Nanobody Replacements at the Surface of the Toxin RelE

The target was RelE, the toxin of an addiction module, from an Acidobacteriota bacterium. RelE toxins are known for cutting messenger RNA on the ribosome. The sequence used, possibly one domain of the protein, was: MLEVMKYKQTIQDAASECGCRFQSVSEAQTGNGWKRYRVEYQKDSGRRERIFIYLFDKSTDASVKDDVVRGIRYQEELSQQIAAAVAESA

The binder was a nanobody, a single antibody domain that contacts its target mainly through three loops, CDR1, CDR2 and CDR3. Its starting sequence was: QVQLVETGGGLVQAGGSLRLSCATSGFNLGEDITGWYRQAPGKERELVASIFSFTYTIYADSVKGRFTISRDNAKNTISLEMNSLKPDDTAVYYCNIETAEDGGKENWGQGTQVTVSS

The two are predicted to dock like this:
């Protein structure tokens, strides 16, 4: 089982707090003292998006929640900027 | 295309301060591992400080309490504030980004020289 699965409920709750629905998590990379996970979520529009989060030996539910919330908010801001840029150049 | 350009290096007296800046383009800084490394002549390149996503920042023991890394995602900038500089901090400082999407591919700037005189 993936180490991140002990935080599954925390990730689900964090996504819900952002108005999104958690879909899946998969291991992306392992580094020295950390692991990177790809988290997929679905927006109210039905569109699927993804973020990356990191786990360390020192990770806690609070740090994982903060990483997911800030990650989703940043991804949504970036998506809005891209959509605006595409519309302007059209 | 991705780019990393370091600025802010120079010659400074011991006890002084410098602020390094890394201008980036072509990166998603919010998901990547971003940081500063340094290499003194005849030594291996070593980690100075790194930011992982939004929650984790790590520092080399030799710089804790003196250096502060920061990242401005909106301005695509990674900064290193260096205070209480010592001659042992003399090195070329490199900005580094390890991108999440490319399976952890590292990207390096050209470096900026920091020289601390006694």
């Amino acid at each position: 089982m993936l180490e991140v699965m002990k935080y599954k409920q925390t990730i689900q709750d964090a996504a819900s707090e952002c108005g999104c629905r958690f879909q899946s998590v998969s291991e992306a990379q392992t580094g020295n003292g950390w692991k990177r996970y790809r988290v997929e979520y679905q927006k109210d529009s039905g569109r699927r998006e993804r973020i990356f989060i990191y786990l360390f030996d020192k990770s806690t539910d609070a740090s994982v929640k903060d990483d997911v919330v800030r990650g989703i908010r940043y991804q949504e801001e970036l998506s809005q900027q891209i959509a605006a840029a595409v519309a302007e150049s059209a | 295309q991705v780019q990393l350009v370091e600025t802010g290096g120079g010659l400074v007296q011991a006890g002084g301060s410098l602020r390094l800046s890394c201008a980036t383009s072509g990166f998603n800084l919010g998901e990547d591992i971003t940081g500063w490394y340094r290499q003194a002549p005849g030594k291996e390149r070593e980690l100075v400080a790194s930011i992982f996503s939004f929650t984790y920042t790590i520092y080399a023991d030799s710089v804790k309490g003196r250096f502060t890394i920061s990242r401005d995602n909106a301005k695509n900038t990674i900064s290193l504030e260096m205070n209480s500089l010592k001659p042992d901090d003399t090195a070329v400082y490199y900005c580094n980004i390890e991108t999440a999407e490319d399976g952890g591919k590292e990207n390096w700037g050209q470096g900026t020289q920091v020289t601390v005189s006694s």

Residues were numbered sequentially along each chain. Every structure and every outcome below was computed; nothing was measured.

The site on RelE combined a helix and a sheet. The helix offered the target's D66, D67, R70, G71, Y74, Q75 and L78. The strands offered Q29, W34, R36, R50, I51, F52 and Y54, with F56, K58 and S59 in a nearby loop. It was thus a surface of aromatic rings interspersed with charges. In the starting model, the binder's F54 (CDR2) lay against the helix, its I33 (CDR1) and F52 (CDR2) covered the target's W34 and Y54, and its E31 (CDR1) and E101 (CDR3) formed salt bridges with the target's R50.

1. Carrying F54G in CDR2, the complex with the target was predicted to be far less stable than the starting design, which stayed as the working design. F54 had rested on the target's R70, G71 and Y74, with a backbone hydrogen bond to R70. With G54, the model gave no reliable placement. Glycine has no side chain, so the likely loss was the aromatic contact with the helix.

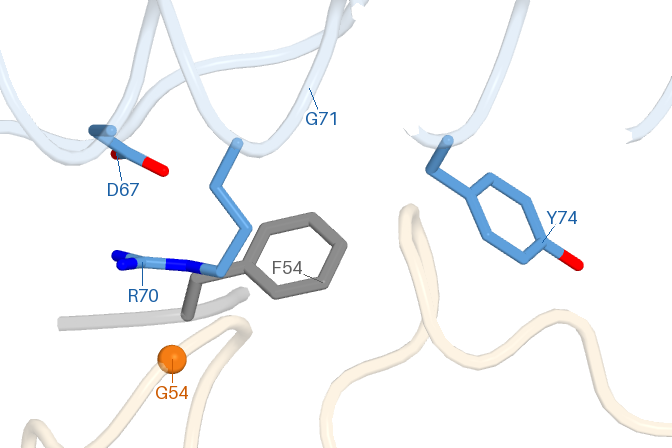
Close-up of F54G, with the old side chain in gray, the new one in orange and the target's D67, R70, G71 and Y74 in blue. Throughout, dashed lines are the polar contacts of just the one model drawn; the text goes by what most predictions agree on, which may be fewer bonds.

2. The E31Q/Y56R/T99D form of the binder, altered in all three CDRs, was predicted to grip the target more tightly, and it became the working design. E31 had paired with the target's R50; Q31 gave up that salt bridge but gained a hydrogen bond to Q75 and contact with Y74, while keeping F52 and its backbone bond to Y54. R56 still lay on F56, as Y56 had, and D99 made no lasting contact. The backbones of L29 and G30 now bonded to Y74. Glutamine's neutral, polar side chain may have suited this spot, but the three replacements were not separated.

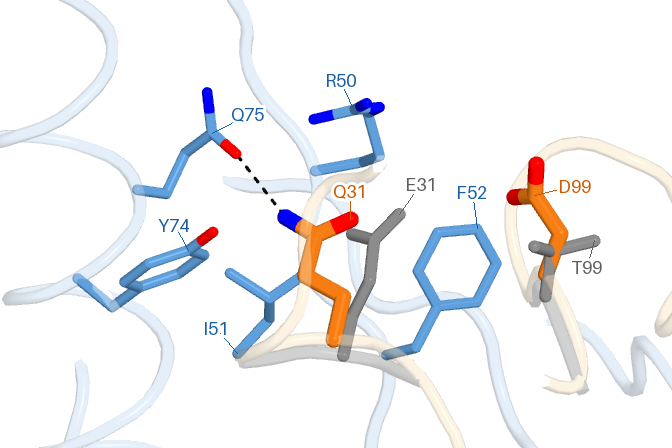
Close-up of E31Q and T99D, with the target's R50, I51, F52, Y74 and Q75.

3. The next candidate was F54L; the binder was now predicted to bind the target far less readily, and the working design was kept. L54 still touched the target's R70 and Y74 but no longer G71. Nearby, the backbone bond from L29 to Y74 disappeared, as did the contact between N73 and Y74. Leucine is greasy but smaller than phenylalanine and not aromatic, which suggests that the ring itself mattered here.

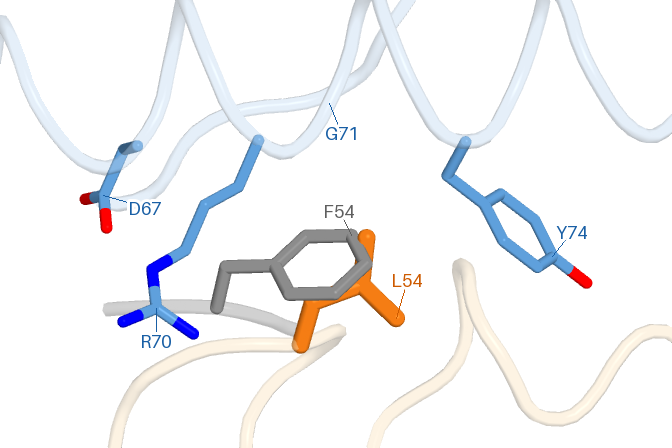
Close-up of F54L, with the target's D67, R70, G71 and Y74.

4. Carrying G30H/F52M/T55A, the complex was predicted to be far less stable than the working design, which was retained. Before the change, G30 (CDR1) made a backbone bond to the target's Y74, F52 covered W34, Y54 and F56, and T55 (CDR2) touched Y54 and F56 and bonded to D67. None of the three new residues could be placed with confidence. Alanine lacks threonine's hydroxyl and methionine lacks a ring, so either loss could have contributed; the trial could not divide the blame.

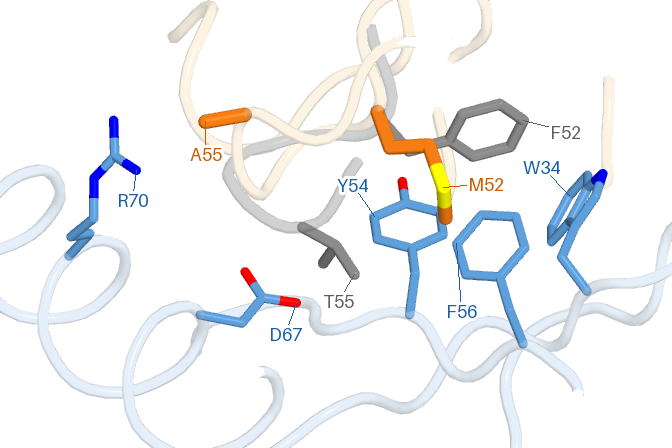
Close-up of F52M and T55A, the variant laid onto the earlier design's pose, with the target's W34, Y54, F56, D67 and R70.

5. The N28D form, changed in CDR1, was predicted to grip the target less tightly, so it was not carried forward. N28 had made only marginal contact with the target's R50, Y74 and L78. D28 appeared to do more, forming a salt bridge with R50 and a hydrogen bond to Y74, while the neighboring L29 lost its backbone bond to Y74. The contacts do not readily explain the drop; a new salt bridge was evidently no guarantee of a better prediction.

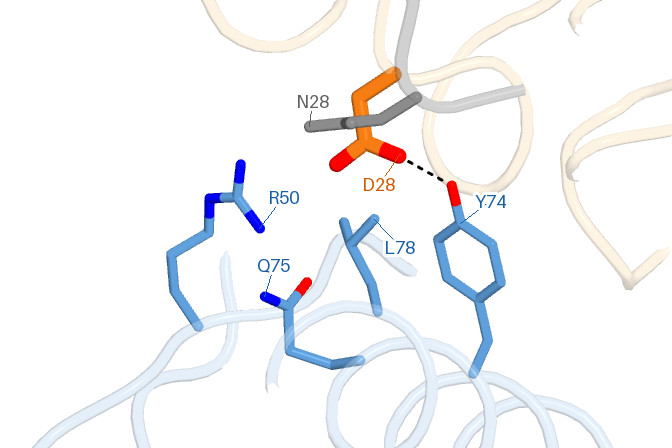
Close-up of N28D, with the target's R50, Y74, Q75 and L78.

6. The candidate F54N came next; the binder was now expected to bind the target far less readily, and the working design stood. F54 had been lying on the target's R70, G71 and Y74, and N54 had no dependable placement there. Asparagine is small and polar, probably a poor substitute for a ring against this part of the helix.

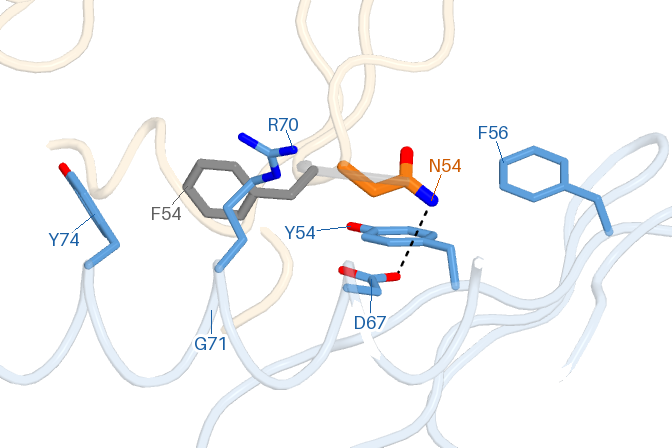
Close-up of F54N, with the target's Y54, F56, D67, R70, G71 and Y74.

7. Carrying F54D, the complex was predicted to be far less stable than the working design, which again remained. The same contacts with R70, G71 and Y74 were at stake, and D54 could not be placed reliably. Aspartate could in principle attract the target's R70, but any such attraction apparently did not make up for the missing aromatic surface.

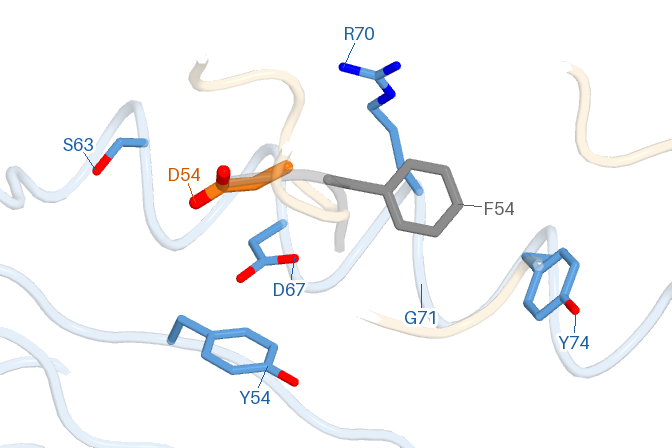
Close-up of F54D, the variant laid onto the earlier design's pose, with the target's Y54, S63, D67, R70, G71 and Y74.

8. The L29I/F54L/E98K form was predicted to grip the target far less tightly, and none of it was kept. L29 (CDR1) had supplied a backbone bond to the target's Y74, F54 its usual helix contact, and E98 (CDR3) only a glancing touch on W34 and R36. No new residue had a trustworthy position. F54L had already been predicted to be very costly alone, so it probably weighed heavily here; the other two remained unjudged.

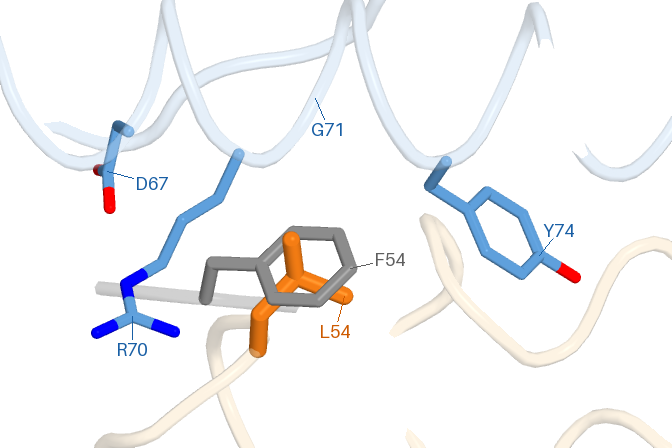
Close-up of F54L, with the target's D67, R70, G71 and Y74.

9. The next candidate was G104Y, in CDR3; the binder was now predicted to bind the target far less readily, and the working design was unchanged. G104 had made a backbone hydrogen bond to the target's Q29. Y104 held no lasting contact, although S53 gained a bond to D67. Tyrosine is far bulkier than glycine, and may simply not have fitted where the loop came close to Q29.

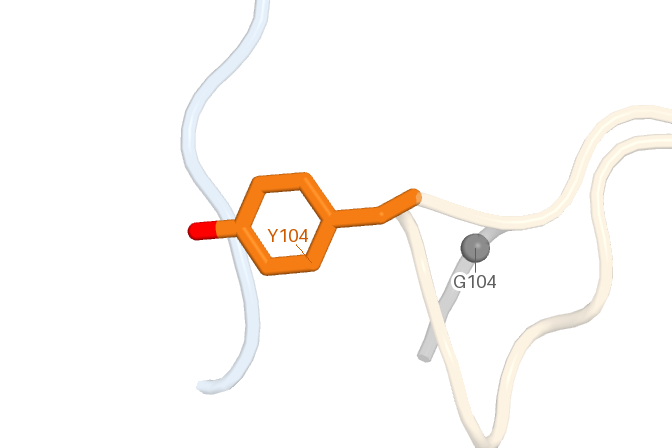
Close-up of G104Y, the old binder laid onto the new pose, with no target residue close enough to be drawn.

10. Carrying I33K/F54N/G103S, the complex was predicted to be less stable than the working design, which was kept. K33 stayed against the target's W34 but lost Y54. N54 turned to D67, with a hydrogen bond, and left R70, G71 and Y74. S103 (CDR3) barely reached Q29, much as G103 had. One polar bond to D67 seemingly did not repay the lost greasy and aromatic contact, though the three effects could not be separated.

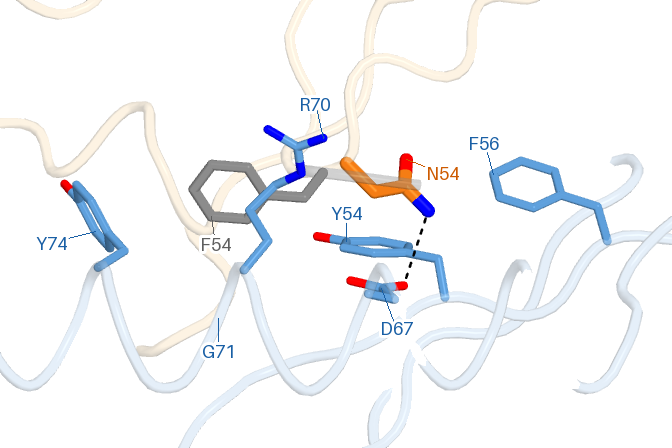
Close-up of F54N, with the target's Y54, F56, D67, R70, G71 and Y74.

11. The S53L/T55I/E98Q form was predicted to grip the target far less tightly, and was set aside. S53 (CDR2) had touched the target's Y54, T55 had bonded to D67 while touching Y54 and F56, and E98 had scarcely met W34 and R36. The replacements had no confident placement. Isoleucine's side chain cannot hydrogen-bond, so losing the T55 link to D67 is one plausible cause among several.

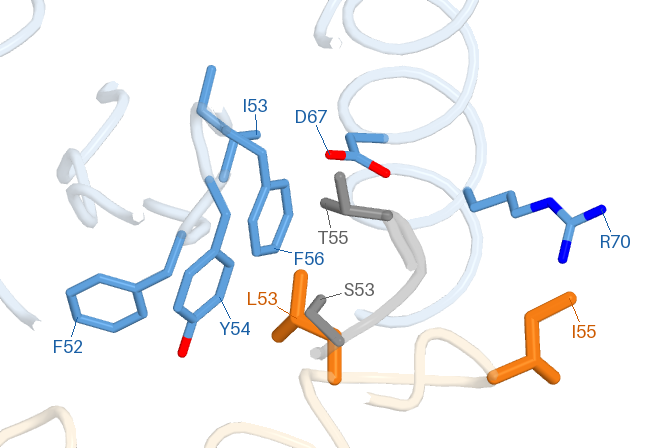
Close-up of S53L and T55I, with the target's F52, I53, Y54, F56, D67 and R70.

12. The candidate I33L followed; the binder was now predicted to bind the target less readily, and I33 was kept. L33 touched the same two target residues, W34 and Y54. Around it, N28 and S53 gained contacts with Y74 and D67, while T55 lost its hold on F56 and D67. Leucine matches isoleucine in size but branches differently, so the fit may have been sensitive to shape.

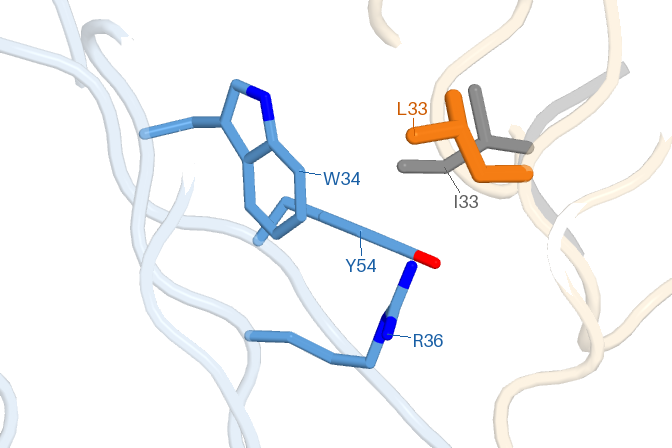
Close-up of I33L, with the target's W34, R36 and Y54.

13. Carrying L29I/R56N/E98N, the complex was predicted to be more stable than the previous best, and this became the working design. I29 kept the backbone bond to the target's Y74, and N56 still lay on F56. The clearest change was in CDR3: E98 had only brushed W34 and R36, whereas N98 bonded to R36 through both backbone and side chain. That might account for the gain, but the three came together.

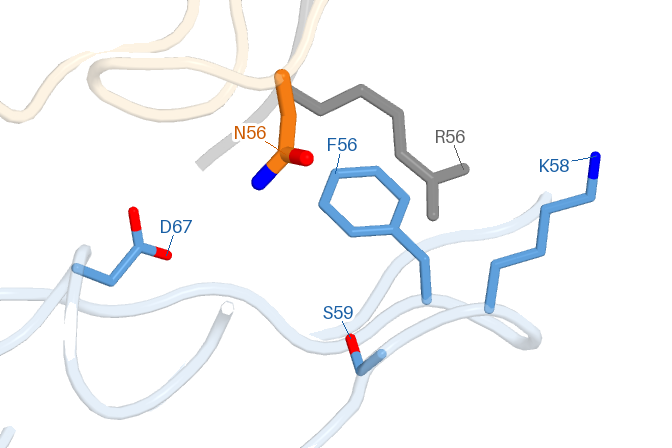
Close-up of R56N, with the target's F56, K58, S59 and D67.

14. The F54D/A100E/E101Y form was predicted to grip the target far less tightly, so the working design stayed. F54 had held the helix, A100 (CDR3) had touched the target's R36 and F52, and E101 had paired with R50 and covered F52. None of the new residues was placed reliably. Tyrosine cannot keep E101's charge pairing, and F54D had already been predicted to be costly alone; their shares were not resolved.

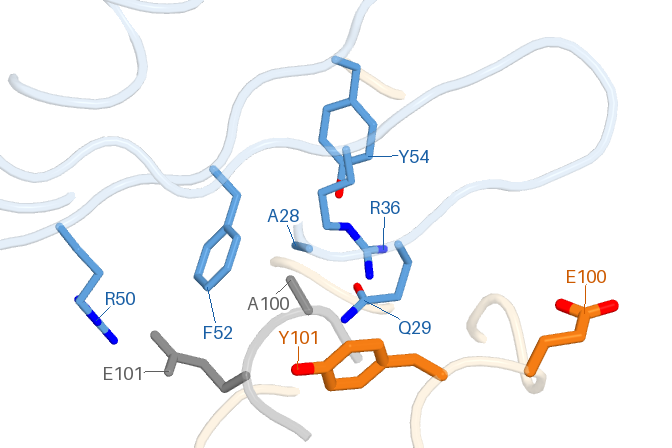
Close-up of E101Y and A100E, the variant laid onto the earlier design's pose, with the target's A28, Q29, R36, R50, F52 and Y54.

15. The next candidate was N56R, restoring arginine in CDR2; the binder was now predicted to bind the target more readily, and it became the working design. Both N56 and R56 lay on the target's F56. T55 recovered contact with Y54 and F56, while S53 lost its bond to D67. Arginine's longer side chain may have covered F56 better, though the contacts alone do not settle it. Since only this position changed, asparagine at 56 was probably not what helped in the thirteenth candidate.

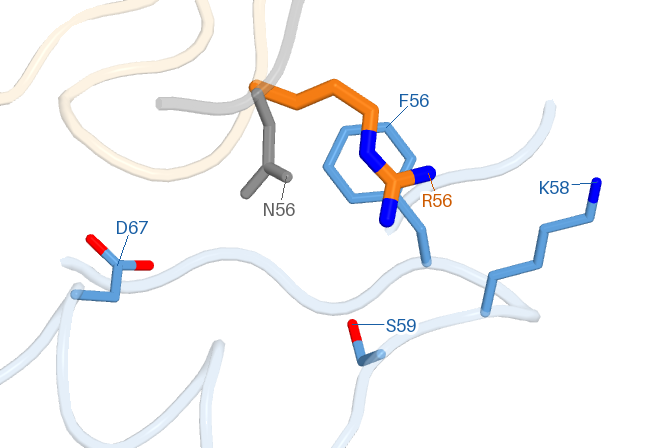
Close-up of N56R, with the target's F56, K58, S59 and D67.

16. Carrying R56Y/N98R/E101D, the complex was predicted to be far less stable than the working design, which was retained. Y56 still lay on the target's F56, and D101 kept both the salt bridge to R50 and the contact with F52. R98 kept only the backbone bond to R36, adding contact with W34. I29 lost its bond to Y74, and T55 let go of Y54 and F56. Arginine at 98 placed a positive charge near R36, a possible source of repulsion, but no single replacement could be blamed.

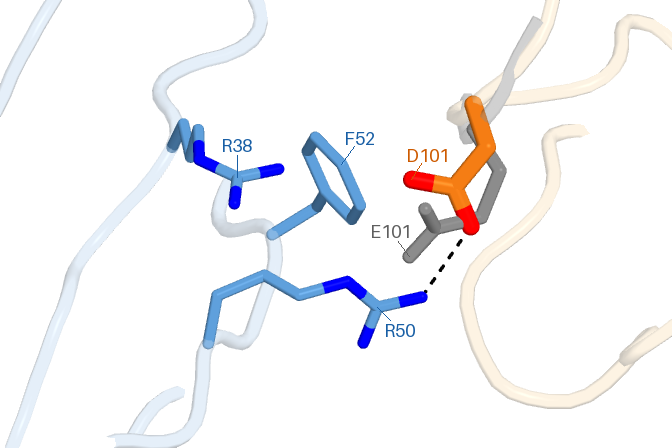
Close-up of E101D, with the target's R38, R50 and F52.

The best design overall was therefore the fifteenth candidate, predicted to bind far more strongly than the start. It differed from the start by L29I, E31Q, Y56R, E98N and T99D, and its sequence was: QVQLVETGGGLVQAGGSLRLSCATSGFNIGQDITGWYRQAPGKERELVASIFSFTRTIYADSVKGRFTISRDNAKNTISLEMNSLKPDDTAVYYCNINDAEDGGKENWGQGTQVTVSS

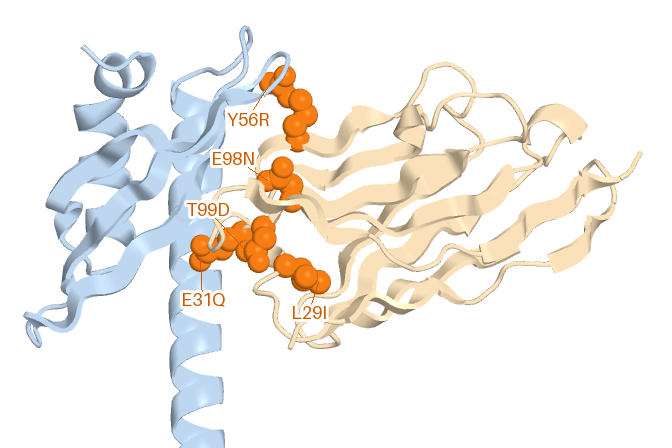
The whole final complex, with the target in pale blue, the binder in pale orange and the side chains that differ from the start as orange spheres.

What did this target want from a binder? The predictions most clearly favored phenylalanine at 54, against the target's R70, G71 and Y74: glycine, leucine, asparagine and aspartate each fared far worse alone. No other aromatic was tried there. Position 33 favored isoleucine against W34 and Y54, since leucine alone did worse. Position 56 favored arginine over asparagine on F56; tyrosine was compared only within groups. Position 104 favored glycine over tyrosine, and position 28 asparagine over aspartate.

Other lessons were less certain. Glutamine at 31 and asparagine at 98 arrived in favorable groups, with polar bonds to Q75 and R36 respectively. F52, T55 and E101 appeared worth keeping for their contacts with the aromatic patch, D67 and R50, but their replacements were tested only in company. The predictions advised against shrinking the ring at 54, crowding the loop at 104, or adding a charge merely because an opposite one lay nearby.